Designing a minibinder for a DUF4352 protein from Dyella choica

The starting design is a 94-residue minibinder that lays a strand and a helix against its target, a DUF4352 domain-containing protein from Dyella choica.

Target: MMLIANRARTLILSASVLIMGCAIAKPTTVSLSAGGIQASAKLGKASINSATQAHFVHAQLTLDDKAGKLKAVNLNCFVLVLNEITSDEIHVDSMASVLTDPYPADAKGRIQVPVYWVFSAQNPVDISLLPTARLSIRPGMSSCFHY

Starting binder: MEEFLNAKEPAFAIVNNDDGKISVLYKDPKKKSPSFIFEADKKDFEKNADIILKLIKKVAKKKGVKVDVTLDEIKKKLKKPGVSIIKAKPIKNQ

Predicted complex (target, then binder):
Amino acid sequence: MMLIANRARTLILSASVLIMGCAIAKPTTVSLSAGGIQASAKLGKASINSATQAHFVHAQLTLDDKAGKLKAVNLNCFVLVLNEITSDEIHVDSMASVLTDPYPADAKGRIQVPVYWVFSAQNPVDISLLPTARLSIRPGMSSCFHY
Amino acid sequence: MEEFLNAKEPAFAIVNNDDGKISVLYKDPKKKSPSFIFEADKKDFEKNADIILKLIKKVAKKKGVKVDVTLDEIKKKLKKPGVSIIKAKPIKNQ
Repeated sequence: MMLIANRARTLILSASVLIMGCAIAKPTTVSLSAGGIQASAKLGKASINSATQAHFVHAQLTLDDKAGKLKAVNLNCFVLVLNEITSDEIHVDSMASVLTDPYPADAKGRIQVPVYWVFSAQNPVDISLLPTARLSIRPGMSSCFHY
Repeated sequence: MEEFLNAKEPAFAIVNNDDGKISVLYKDPKKKSPSFIFEADKKDFEKNADIILKLIKKVAKKKGVKVDVTLDEIKKKLKKPGVSIIKAKPIKNQ
């Protein structure tokens, strides 16, 4: 018998990685019509702040007053609602505009502003449900739109 | 972070996160959770340290507190890893 080497061991360390269903988050746009103003937010990245465990949801917020009379907006009126959880804070996502309050419209009554919403860790959210989010006006606010 | 979250007096924090972002937070000792003031990439913060100082002072005024921090101190805190605390004082104690 001439068995010189039987070192043909097959190491099968194949990790069968099923990548289907791990979809890259698709752009989601949420909209609201209020008092002749069309608001929409194109949702972008979502992240967790490691220091506080708060969730951030970035977006491009667009307001359009078709009558062209809008002069400014109180951005704090706008909330993102995700799985019945309302965002705690909204902030301008631009260092150049971070001190601007209320946020001014252009001459045609339009606003385009990068923002992010904050969901505190006290009300944990499932960001995989972002496609079900809705844009809303915070209850009890009386001076959202400045004409 | 633990010292800031358990603060007995109002305070701000500049948090230099490992992911290249900086957070500015405010702690009201009467509240359980801190408030976010602003978060952005570290490079944007370093370029705009004067704006961040103005923002902190604007928020402090709204909260009824005062801060005694200089632009140079802000610039140093933006470079320090981890959490840098900026103590605040109530403007009026009755």

The binder's third strand, carrying Phe36, Phe38 and Glu39, makes backbone hydrogen bonds to the target's Glu89 and Tyr116. Its third helix covers a target loop bearing Met95, Val98 and Leu99. All structures and effects here are computed, by predicting each complex and assessing its interface, rather than measured. Each variant is built on and compared with the reference, the best design so far.

What does I37R do, where the binder's Ile37 only grazes the target's His91? It is predicted to be very harmful. The binder can no longer be placed reliably, perhaps because a long, charged side chain fits poorly on this strand.

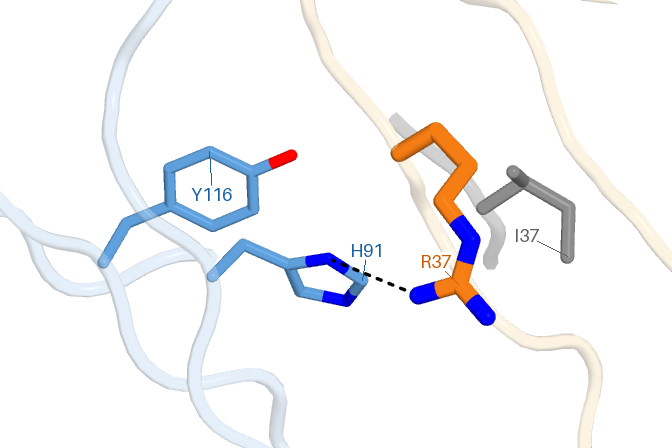
I37R near the target's His91 and Tyr116, with the old side chain gray, the new one orange and target residues blue. Dashes in these pictures mark polar contacts in a single prediction; some don't hold up in repeat predictions, and the text doesn't count them.

The binder's Glu39 hydrogen-bonds to the target's Asn49, rests against Phe56 and pairs its backbone with Tyr116. How does E39L fare? It too is predicted to be very harmful. No dependable binding mode emerges, which suggests that a purely hydrophobic side chain suits this partly polar site badly.

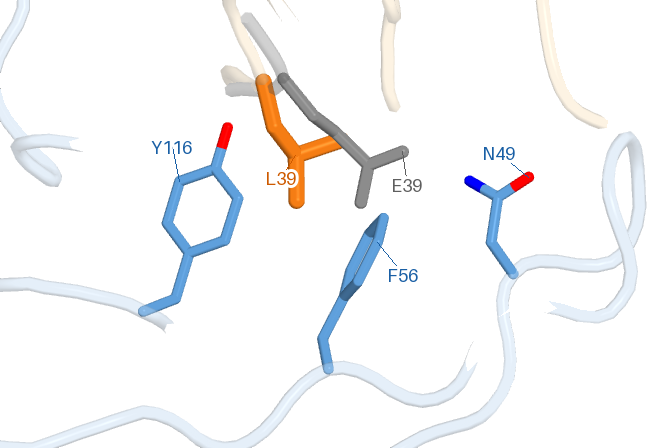
E39L with the target's Asn49, Phe56 and Tyr116.

What about P34D+F36A? The binder's Pro34 brushes the target's Thr52, while Phe36 nestles among the target's Asn49, Thr52, Ala54, Phe56 and Val118. The pair is predicted to be harmful. Asp34 skims Thr52 and Ser120, and Ala36 has only a backbone bond to His91. The emptied pocket is the likely cause, though the changes are not separated.

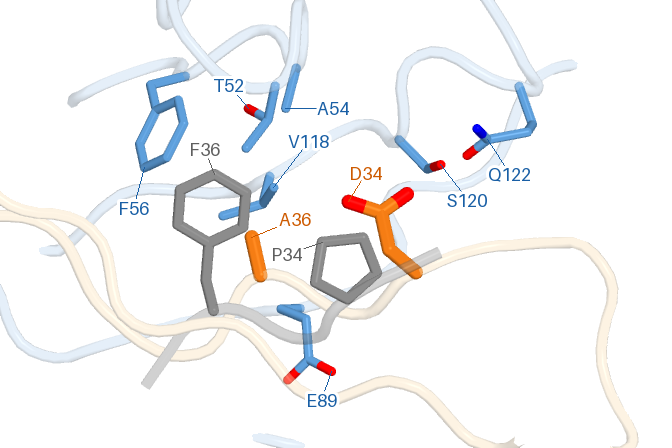
P34D+F36A with the target's Thr52, Ala54, Phe56 and Val118.

The binder's Ser33 hydrogen-bonds to the target's Gln122, and its Ile52 touches the target's Met95. What follows from S33T+I52L? The variant is predicted to be harmless, about level with the reference, which stays. Thr33 loses the bond, Leu52 still meets Met95, and the binder's Phe36 shifts from Asn49 and Ala54 toward Tyr116. New contacts, including one from the binder's Asp44 to Met95's backbone, may offset the losses.

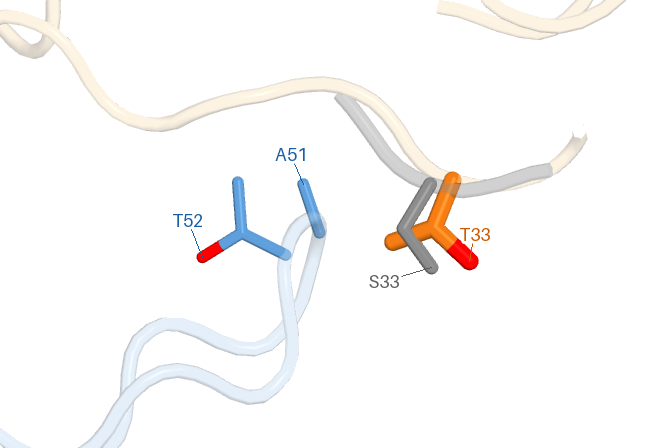
S33T near the target's Ala51 and Thr52, with the old binder laid onto the new pose.

How does E39N alter matters, given Glu39's contacts with the target's Asn49, Phe56 and Tyr116? This change is predicted to be helpful, and the variant becomes the reference. Asn39 keeps the Phe56 contact and the Tyr116 backbone bond. It lacks the bond to Asn49 here, but the binder's Asn17 gains one to the target's Ser50. A short, neutral, polar side chain may settle the strand better.

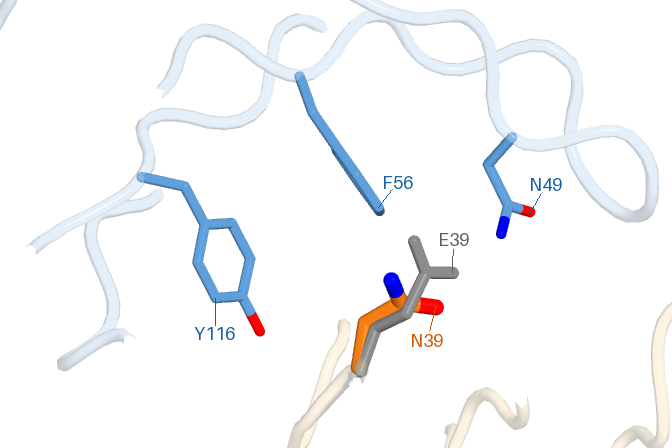
E39N with the target's Asn49, Phe56 and Tyr116.

The binder's Ile37 lies at the edge of the target's His91, and Phe38 leans on the target's Ser94, Met95 and Val98. What comes of I37L+F38W? The combination is predicted to be very harmful. Leu37 makes no lasting contact, Trp38 reaches only Met95, and the binder's Phe45 and Ile51 lose contacts with that loop. The larger ring may crowd it, but Leu37 could share the blame.

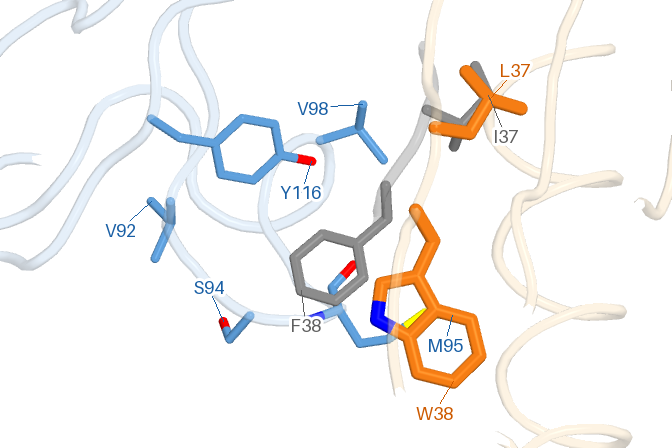
I37L+F38W with the target's Val92, Ser94, Met95 and Val98.

What is the effect of F36L+N39D, with Phe36 filling its pocket and Asn39 meeting the target's Phe56 and Tyr116? It is predicted to be very harmful. Leu36 touches only Asn49, Phe56 and Val118 and loses its backbone bonds to Glu89 and His91, while Asp39 loses the one to Tyr116. Despite a new bond from the binder's Ile37 to His91, the strand pairing appears to loosen.

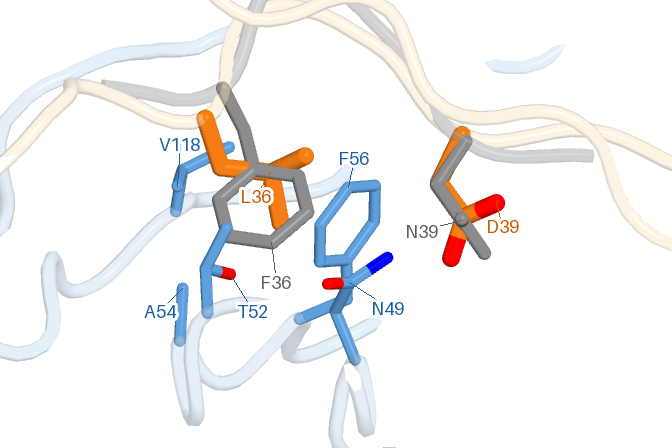
F36L+N39D with the target's Asn49, Phe56 and Val118, the old binder laid onto the new pose.

F36Y adds a hydroxyl to the ring lodged between the target's Asn49, Thr52, Phe56 and Val118. What results? The change is predicted to be very harmful. Tyr36 hydrogen-bonds to Asn49 and Thr52, but the binder's Met1, Asn17 and Leu25 lose the target's Ala51, Ser50 and Thr52, respectively. Accommodating the hydroxyl may displace that loop, costing more than the new bonds repay.

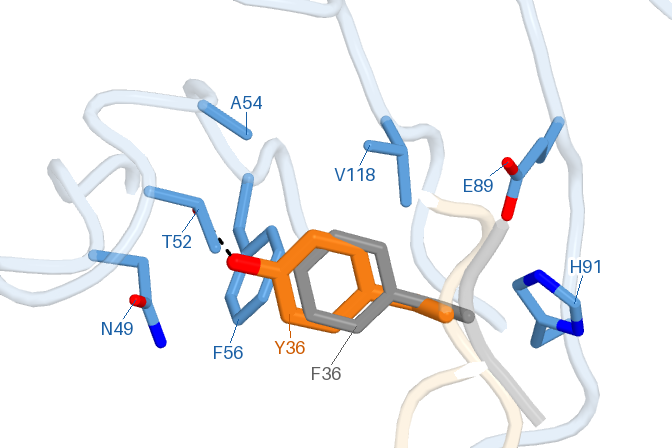
F36Y with the target's Asn49, Thr52, Ala54, Phe56 and Val118.

The binder's Phe45, in the second helix, touches the target's Met95, while its Ala49, in the third, has no regular partner. How does F45M+A49P compare? It is predicted to be helpful and is carried forward as the reference. Met45 still meets Met95, Pro49 stays clear of the target, and the binder's Phe38 loses Ser94. These contacts do not explain the gain, though proline often suits the start of a helix.

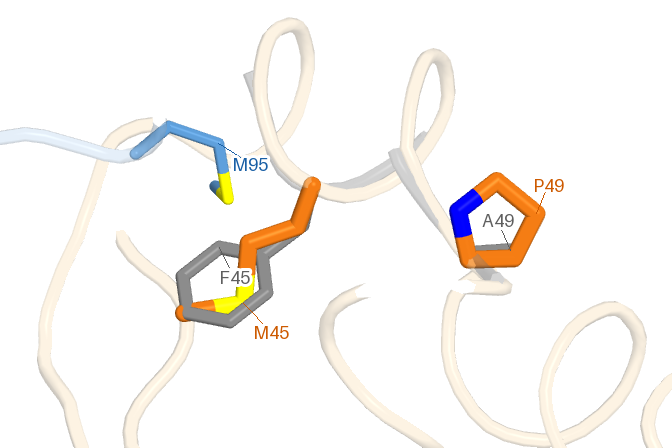
F45M+A49P with the target's Met95.

What happens with N39P, where Asn39 touches the target's Phe56 and shares a backbone bond with Tyr116? Proline is predicted to be very harmful. It touches both rings, but the bond disappears, and the binder's Asn48 and Ile52 leave the target's Met95. Lacking an amide hydrogen, proline probably disrupts the strand pairing.

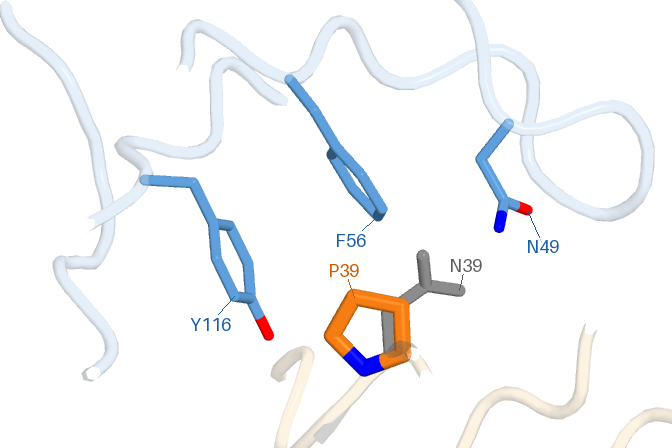
N39P with the target's Asn49, Phe56 and Tyr116.

The binder's Leu55 sits against the target's Val98 and Leu99, and Phe36 occupies the pocket by the target's Phe56. What does F36L+L55F bring? The swap is predicted to be very harmful. The binder's placement becomes uncertain, possibly from an underfilled pocket, a crowded helix face or both.

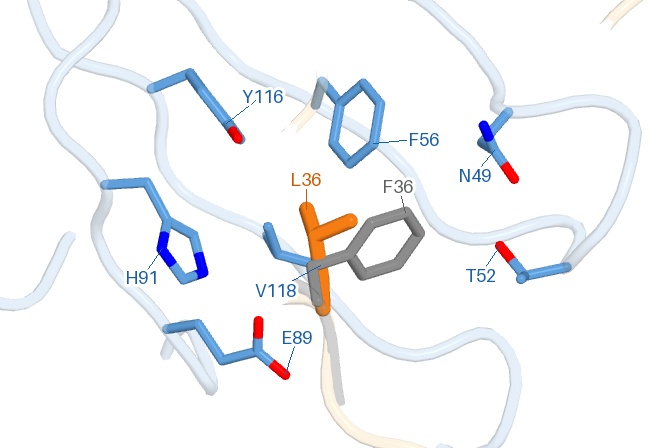
F36L with the target's Asn49, Thr52, Phe56 and Val118, the variant laid onto the earlier design's pose.

And S23K+F36V, which replaces both that pocket ring and a second-strand serine hydrogen-bonded to the target's Asn49? This variant is predicted to be very harmful. It finds no convincing pose. Valine may be too small and lysine too long, although neither is tested alone.

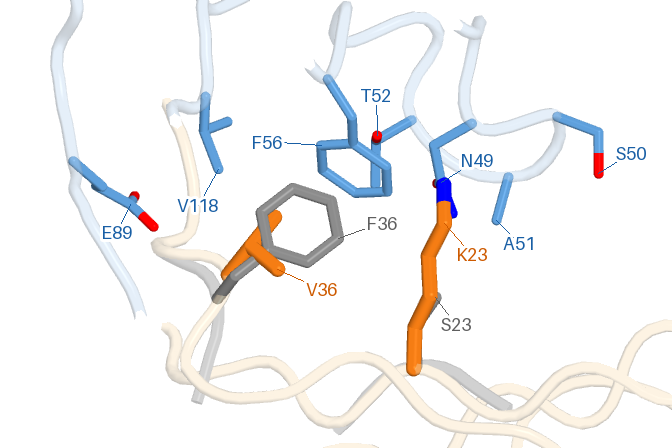
S23K+F36V with the target's Asn49, Thr52 and Phe56, the variant laid onto the earlier design's pose.

How does I37L+L55T perform, given Ile37's glancing contact with the target's His91 and Leu55's hold on Val98 and Leu99? Together the changes are predicted to be very harmful. Leu37 still grazes His91, but Thr55 reaches only Leu99, and the binder's Phe38 and Ile52 lose Met95. A small polar residue plausibly covers this hydrophobic loop poorly, though Leu37 may contribute.

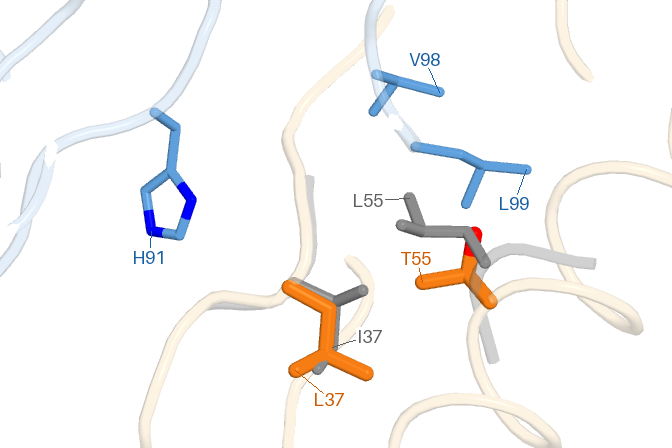
I37L+L55T with the target's His91, Val98 and Leu99.

What does S23N do alone, at the binder serine bonded to the target's Asn49? Even this modest change is predicted to be very harmful. Asn23 keeps the bond, and the binder's Met45 loses the target's Met95. The contacts hardly account for so large a drop; space may simply be tight.

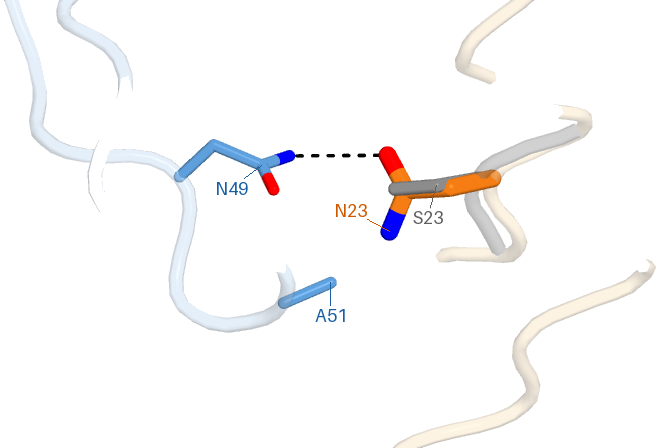
S23N with the target's Asn49 and Ala51.

The binder's Phe12, on the first strand, makes no persistent contact, while Phe38 lies against the target's Met95 and Val98. What is the outcome of F12I+F38K? The pair is predicted to be helpful, making this the new reference. Lys38 still touches Val98 and hydrogen-bonds to the backbone of the target's Val92 and Ser94. The binder's Asn39 adds packing against Tyr116, while Met45 leaves Met95. Lysine's amine probably suits the loop's carbonyls, though Ile12 could help through the fold.

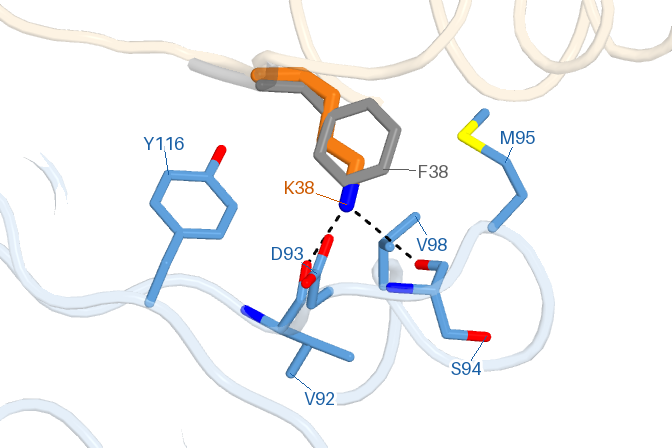
F38K with the target's Val92, Ser94, Met95 and Val98.

The binder's Leu25 and Phe36 both touch the target's Thr52, with Phe36 reaching into the pocket beside it. Where does L25D+F36L lead? It is predicted to be very harmful. No trustworthy complex appears, perhaps because a charge replaces hydrophobic cover just as the pocket loses its ring.

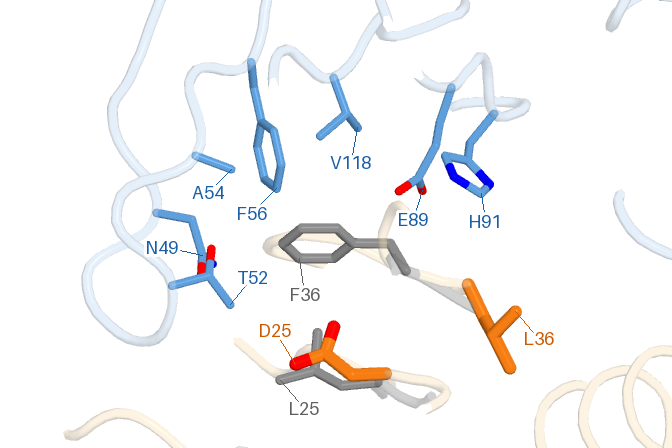
L25D+F36L with the target's Asn49, Thr52 and Phe56, the variant laid onto the earlier design's pose.

The best design therefore carries F12I+F38K+E39N+F45M+A49P. It is predicted to be far better than the start, with a confidently modelled interface.

Final binder: MEEFLNAKEPAIAIVNNDDGKISVLYKDPKKKSPSFIKNADKKDMEKNPDIILKLIKKVAKKKGVKVDVTLDEIKKKLKKPGVSIIKAKPIKNQ

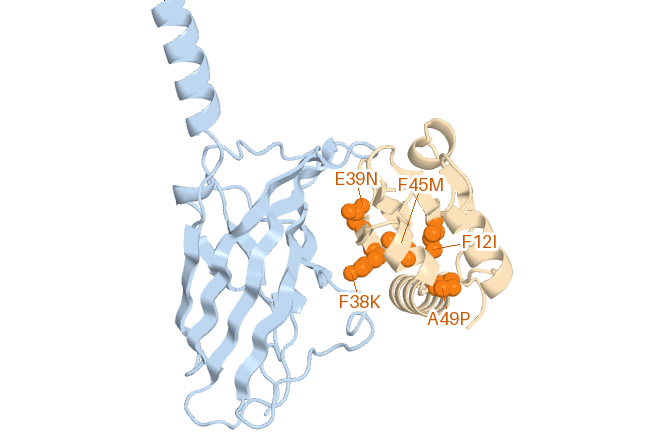
The final complex, with the target pale blue, the binder pale orange and side chains that differ from the start as orange spheres.

For this target, the predictions favor a paired strand with phenylalanine at binder position 36, filling the pocket around the target's Phe56 and Val118. They favor a short, neutral, polar residue at 39, with its backbone bonded to the target's Tyr116, and, less certainly, lysine at 38 to reach the loop backbone. The binder's Ser23 and Leu25 are best kept beside the target's Asn49 and Thr52. Its Ile51, Ile52 and Leu55 provide aliphatic cover for the target's Met95, Val98 and Leu99, and its Lys62 forms a salt bridge with the target's Asp101.

The predictions argue most directly against tyrosine at binder position 36, arginine at 37, leucine or proline at 39 and asparagine at 23. Smaller residues at 36, tryptophan at 38, aspartate at 25 or 39, and phenylalanine or threonine at 55 also look unfavorable, though only in combination with other changes.